Changes to a minibinder against a bacterial XRE family regulator

The target is a bacterial DNA-binding transcriptional regulator of the XRE family, or possibly one domain of it.

Target sequence: MDSLSDRLKKSRISVGLNQTELGKIIGVGKTTISMYETGNSTPSDEIKLKIAEYFNVSVDYLLGKTDIKNH

Starting binder, 89 residues: SKERKELRKLLRRLLRMNAKLNQAQKEQEKKDPALAKEIIQARAKFIAIAAAFYADKNPSKKHLKKLIKEAKKVIKAFKKIAKKVAKQQ

All structures and binding effects here, however believable, are computed and have not been measured.

Candidate 1. Changing Ala51 to Trp in the binder's second helix is predicted to impair binding severely. The alanine only grazes target Lys24 and Ile25, and with tryptophan no reliable complex emerges. The large ring probably cannot fit where the two proteins come so close.

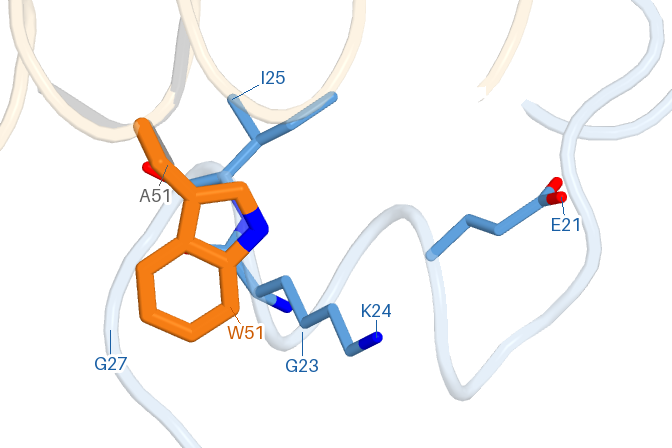
Ala51 to Trp, overlaid on the earlier pose near target Lys24 and Ile25, with the old side chain gray, the new one orange and target residues blue. The close-ups each come from a single predicted structure, whose polar contacts are dashed; the text follows the consensus of the predictions, so the two can differ.

Candidate 2. Ala19 to Glu, in the first helix, is predicted to impair binding. Alanine rests against target Val15, whereas the glutamate version has no well-defined placement. A charged group is likely a poor neighbor for that nonpolar side chain.

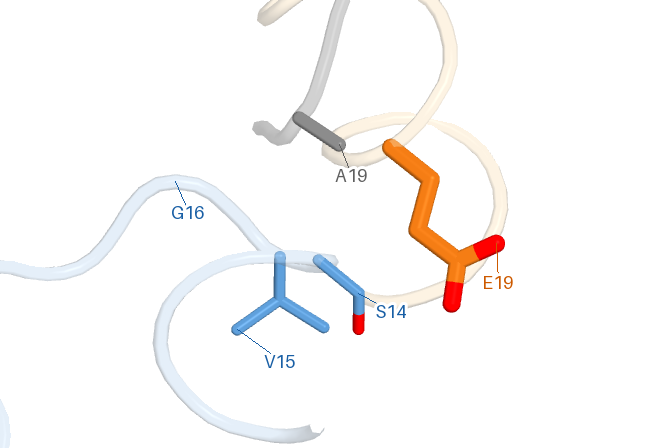
Ala19 to Glu beside target Ser14, Val15 and Gly16.

Candidate 3. With Arg12 to Leu in the first helix, predicted binding is essentially unchanged. Arginine both lies against target Asn56 and hydrogen-bonds to it. Leucine keeps only the packing, but binder Arg8 picks up hydrogen bonds to Asn56 and the backbone of target Glu53, which may make up the difference. The starting design remains the best design so far.

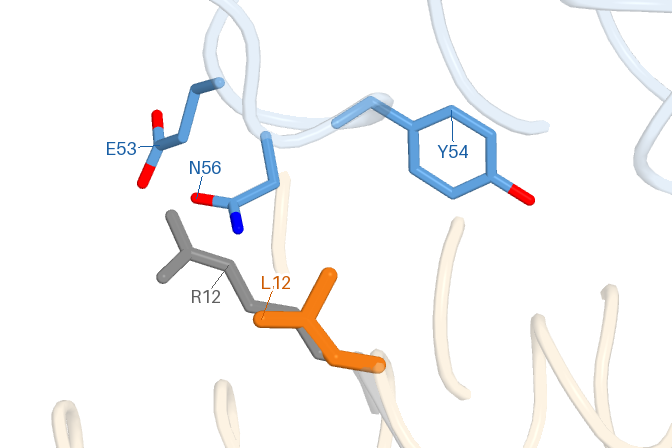
Arg12 to Leu with target Glu53, Tyr54 and Asn56.

Candidate 4. Arg12 to Gln together with Ala50 to Val is predicted to impair binding. Arg12 meets target Asn56, and Ala50, in the second helix, sits against target Ile25; the new contacts are uncertain. Since position 12 tolerates leucine, crowding by the branched valine is a reasonable suspect, though neither change is tested alone.

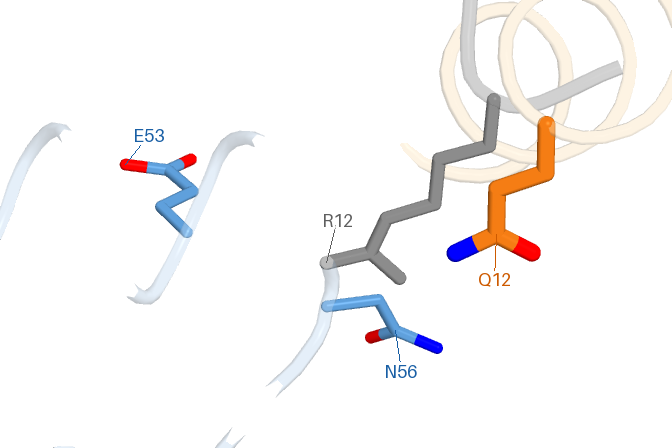
Arg12 to Gln near target Glu53 and Asn56.

Candidate 5. Pairing Ile47 to Thr with Phe53 to Leu, both in the second helix, is predicted to impair binding. Ile47 lies across target Leu17, Glu21, Lys24 and Ile25, while Phe53 hardly reaches target Glu53. The candidate finds no dependable pose. It may suffer from a poorer fit at 47 or from altered packing within the binder at 53.

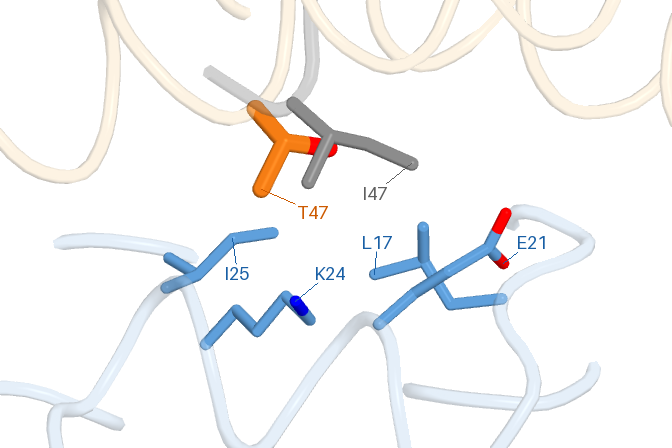
Ile47 to Thr among target Leu17, Glu21, Lys24 and Ile25.

Candidate 6. For Asn18 to Thr with Ala19 to Ser, the prediction is impaired binding. These first-helix neighbors both address target Val15, Asn18 by a hydrogen bond to its backbone and Ala19 by packing. The new arrangement is unresolved, but threonine may be too short for that bond, and serine brings a hydroxyl to a nonpolar contact.

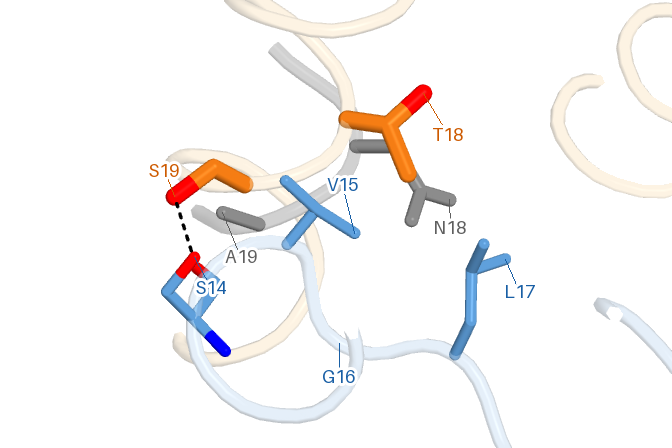
Asn18 to Thr and Ala19 to Ser along target Ser14 through Leu17.

Candidate 7. Arg43 to Gln and Phe53 to Ser, in the second helix, are together predicted to impair binding greatly. Arg43 forms a salt bridge with target Glu21 and a hydrogen bond to the backbone of target Gly16. The variant cannot be placed with confidence. Neutral glutamine cannot form the salt bridge, though losing the phenylalanine ring could also unsettle the binder.

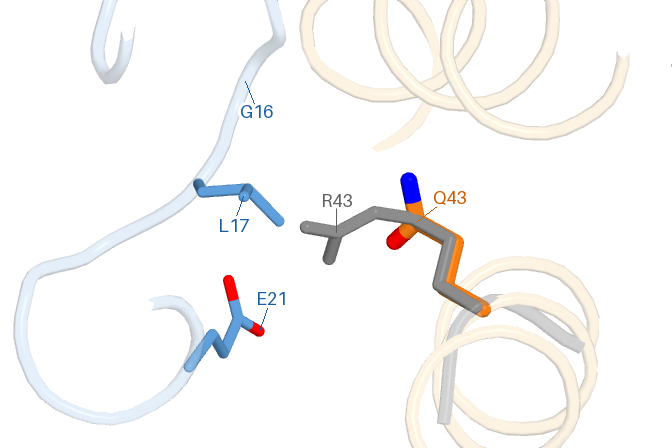
Arg43 to Gln, overlaid on the earlier pose near target Gly16, Leu17 and Glu21.

Candidate 8. Combining Arg12 to Pro with Ile47 to Met is predicted to impair binding sharply. The original residues touch target Asn56 and the patch from target Leu17 to Ile25, respectively, and no trustworthy pose replaces those contacts. Proline could distort the first helix here, and flexible methionine could fit the patch less well; their effects cannot be separated.

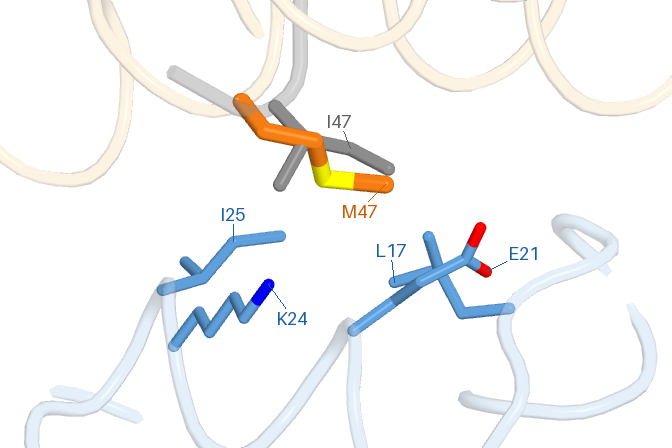
Ile47 to Met facing target Leu17, Glu21, Lys24 and Ile25.

Candidate 9. Leu15 to Gln, in the first helix, is predicted to improve binding greatly. Leucine packs against target Val15 and Tyr54. Glutamine does the same and also hydrogen-bonds to that tyrosine's side chain and backbone, so its amide seems to satisfy polar groups that leucine only covers. Elsewhere, binder Arg4 gains a salt bridge with target Glu53, and binder Arg8 and Asn18 gain hydrogen bonds to the backbones of target Glu53 and Gly16, respectively. This becomes the best design so far, and Gln15 is carried forward.

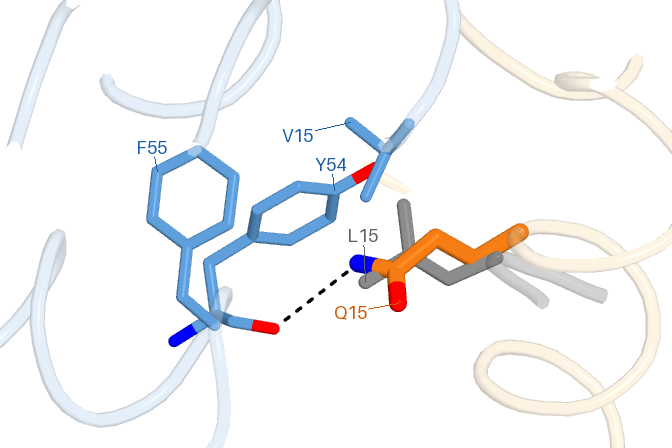
Leu15 to Gln with target Val15, Tyr54 and Phe55.

Candidate 10. Changing the binder's Tyr54 to Lys, in the second helix, is predicted to impair binding severely. Its ring rests on target Ile25, Glu53 and the target's own Tyr54. With lysine there is no convincing complex, which suggests that a possible attraction to Glu53 cannot replace a broad aromatic surface.

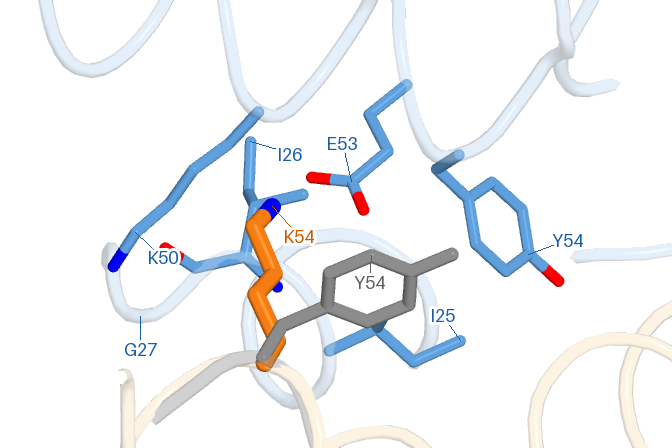
Binder Tyr54 to Lys, overlaid on the earlier pose near target Ile25, Lys50, Glu53 and Tyr54.

Candidate 11. Arg43 to Lys plus Ile47 to Met is predicted to impair binding by a wide margin. Arg43 links target Gly16 and Glu21, and Ile47 covers target Leu17, Glu21 and Lys24; where their replacements sit is unclear. Lysine keeps the charge but lacks arginine's flat, branched hydrogen-bonding group. Either that or the methionine, shared with candidate 8, may be responsible.

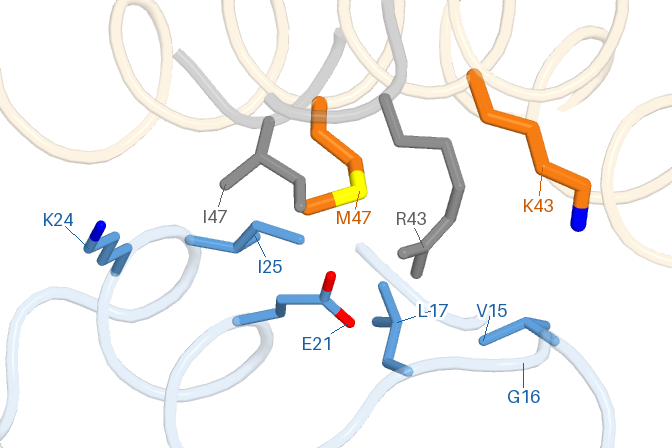
Arg43 to Lys and Ile47 to Met near target Gly16, Leu17, Glu21 and Lys24.

Candidate 12. Arg8 to Asn and Asn18 to Ala, both in the first helix, are predicted to impair binding. Arg8 lies along target Glu53 and hydrogen-bonds to its backbone, while Asn18 bonds to the backbones of target Val15 and Gly16. Neither shorter replacement keeps a stable contact, and binder Gln15 loses its bond to the target Tyr54 backbone. A new bond from binder Asn22 to the Gly16 backbone apparently does not compensate.

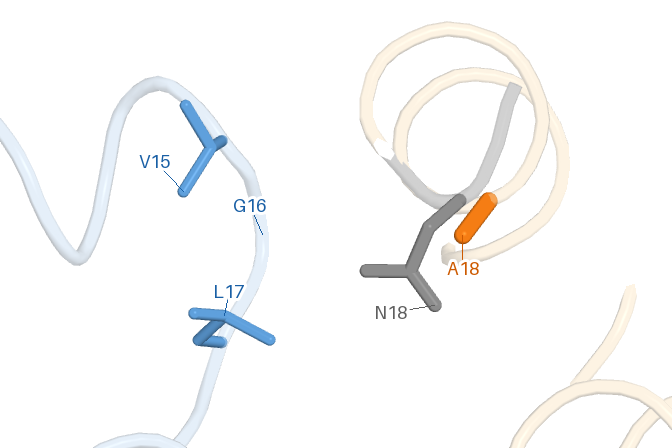
Asn18 to Ala beside target Val15, Gly16 and Leu17.

Candidate 13. Asn18 to Phe with binder Tyr54 to Arg is predicted to impair binding heavily, and the resulting pose is uncertain. Phenylalanine's side chain cannot make Asn18's hydrogen bonds to target Val15 and Gly16. Arginine removes the ring that covers target Ile25, Glu53 and Tyr54. The latter loss echoes candidate 10, though both changes may contribute.

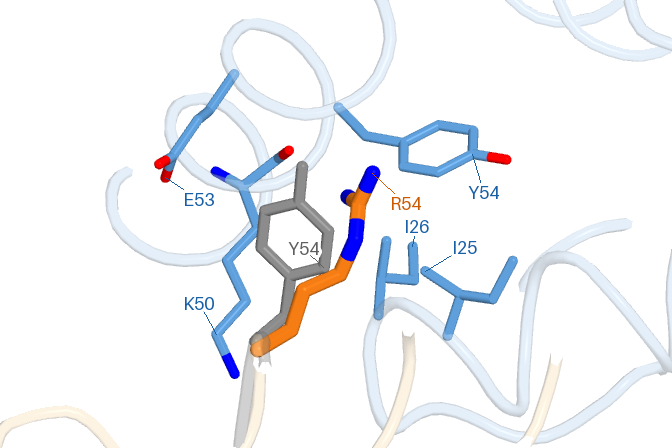
Binder Tyr54 to Arg, overlaid on the earlier pose near target Ile25, Lys50, Glu53 and Tyr54.

Candidate 14. Arg8 to Glu and Arg12 to Glu are jointly predicted to impair binding drastically. The arginines engage target Glu53 and Asn56, respectively, whereas the glutamates yield no settled complex. Reversing both charges probably creates repulsion with Glu53.

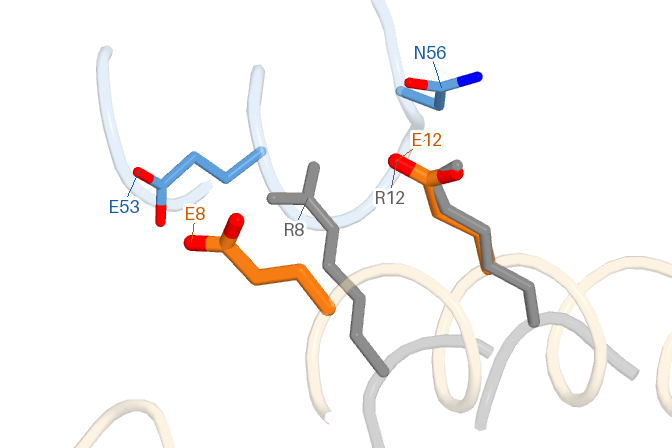
Arg8 to Glu and Arg12 to Glu opposite target Glu53 and Asn56.

Candidate 15. Asn22 to Tyr in the first helix, with Ile47 to Asn in the second, is predicted to improve binding. Asn22 touches only target Gly16, while the larger tyrosine spreads over Ser14, Val15 and Gly16. Asn47 trades isoleucine's contacts with target Leu17, Glu21 and Lys24 for packing on Ile25 and a hydrogen bond to target Tyr54. Binder Arg12 and Gln15 gain contacts with target Asn56, and Arg43 bonds to the target Val15 backbone. Gln15 leaves Val15, and the salt bridge from Arg4 and the backbone bond from Arg8 to target Glu53 are lost. Either change could supply the gain, and both enter the best design so far.

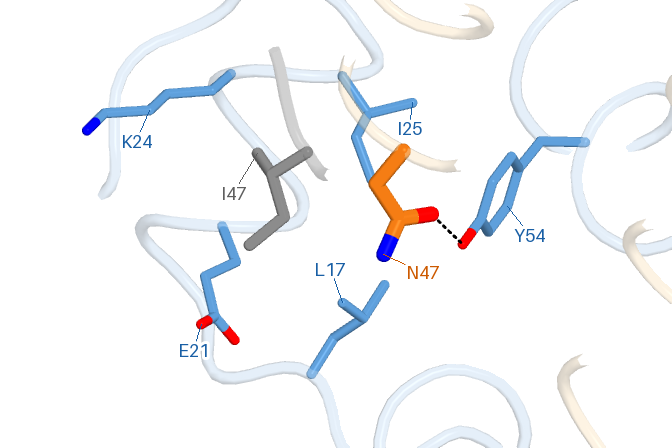
Ile47 to Asn with target Leu17, Glu21, Lys24, Ile25 and Tyr54.

Candidate 16. Asp32 to Asn, in a binder loop, and binder Tyr54 to Ile are predicted to impair binding strongly. Position 32 has no lasting target contact in either form. The tyrosine packs on target Ile25, Lys50, Glu53 and Tyr54 and takes part in hydrogen bonds with Lys50 and Tyr54; isoleucine retains only the packing on those last two. Binder Arg8, Arg12 and Gln15 also lose contacts. Position 54 is the likelier cause, suggesting that hydrophobicity alone is insufficient there.

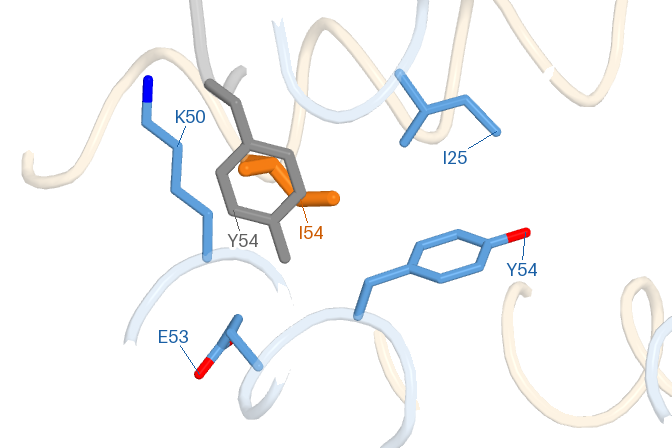
Binder Tyr54 to Ile among target Ile25, Lys50, Glu53 and Tyr54.

Candidate 17. With Arg8 to Ser and Asn47 to Asp, binding is predicted to be greatly impaired. Arg8 has a salt bridge with target Glu53, and Asn47 contacts target Ile25 and Tyr54. No reliable pose is found for the pair. Serine cannot keep the salt bridge, and aspartate may pay for placing a charge against Ile25 and near target Glu21.

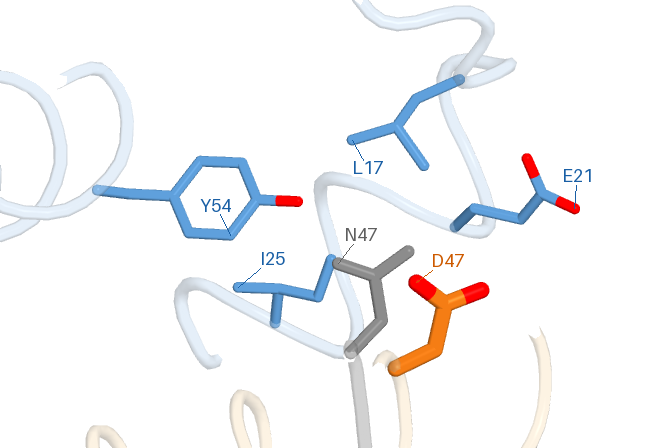
Asn47 to Asp near target Leu17, Glu21, Ile25 and Tyr54.

Candidate 18. Asn47 to Val leaves predicted binding about level. Valine gives up the hydrogen bond to target Tyr54 and packs on target Glu21 and Lys24 as well as Ile25. The binder shifts, with Gln15 and Asn18 gaining contacts around target Val15 and Gly16, while Arg12 and Gln15 lose some around target Tyr54 and Asn56. The exchange seems even, so asparagine's hydrogen bond appears dispensable. The best design so far keeps Asn47.

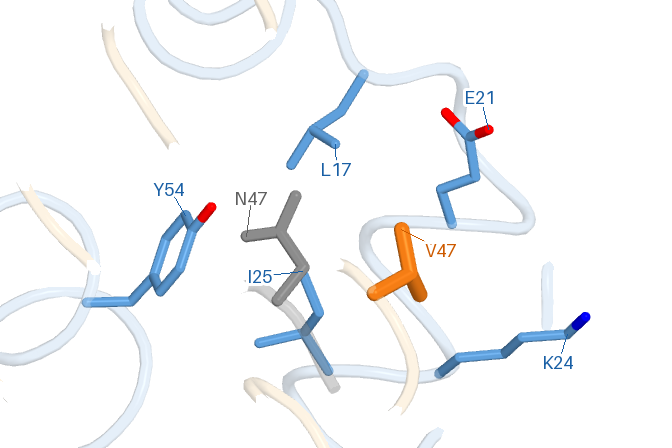
Asn47 to Val with target Leu17, Glu21, Lys24, Ile25 and Tyr54.

Candidate 19. Arg13 to Gln with Ala19 to Pro, both in the first helix, is predicted to improve binding. Neither residue at 13 holds a target contact. Ala19 by now only brushes target Val15, whereas proline packs against it, as does binder Asn18. Binder Arg8 loses its packing on target Glu53, and binder Gln15 and Tyr54 lose their bonds to the target Tyr54 backbone. Proline usually strains a helix, but its compact nonpolar ring may suit Val15. The contacts explain the gain only partly, and neither change is isolated. Both are kept.

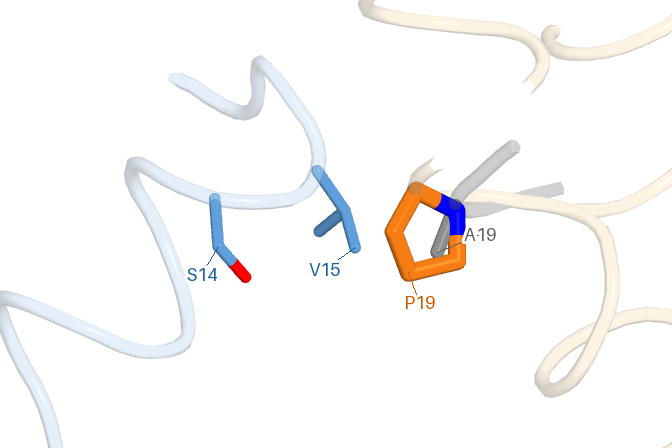
Ala19 to Pro beside target Ser14 and Val15.

Candidate 19 is the best design overall and is predicted to bind far better than the start, with a confidently modelled interface. It carries Arg13 to Gln, Leu15 to Gln, Ala19 to Pro, Asn22 to Tyr and Ile47 to Asn.

Final sequence: SKERKELRKLLRQLQRMNPKLYQAQKEQEKKDPALAKEIIQARAKFNAIAAAFYADKNPSKKHLKKLIKEAKKVIKAFKKIAKKVAKQQ

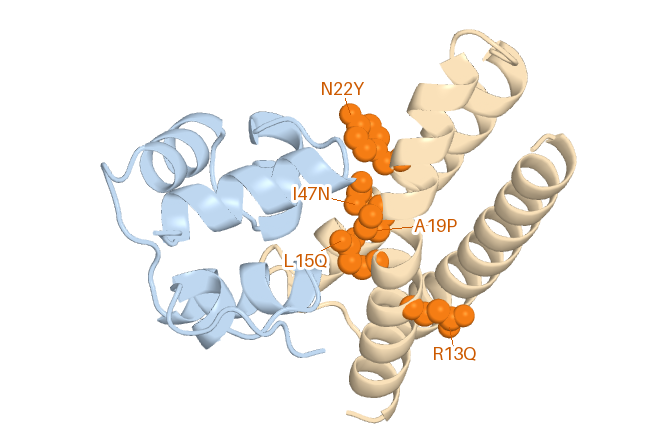
The final complex, with the target pale blue, the binder pale orange and side chains that differ from the start as orange spheres.

The predictions favor a binder that covers target Ile25 and Tyr54 with its second helix and meets the Ser14 to Gly16 stretch with its first. Binder position 54 appears to need tyrosine's broad ring, since every candidate with lysine, arginine or isoleucine there fares much worse. Nearby, Phe46 and Ala50 rest on target Tyr54 and Ala51 on target Ile25, and small side chains look safest at 50 and 51. Position 47 accepts asparagine or valine about equally. Glutamine at 15 gives the clearest single gain, although in the final model it packs on target Tyr54 and Phe55 without its earlier hydrogen bonds.

Around target Val15, the favored set is Asn18, a compact nonpolar residue at 19, Tyr22, and Arg43 reaching the target backbone. At the other end, arginine at 8 pairs with target Glu53, while arginine or leucine at 12 can lie against target Asn56. The predictions argue against a bulky ring at 51, a negative charge at 19 or at 8 and 12 together, and loss of the ring at 54. Replacing Arg43, or putting methionine, threonine or aspartate at 47, also looks unfavorable, though these appear only alongside other changes.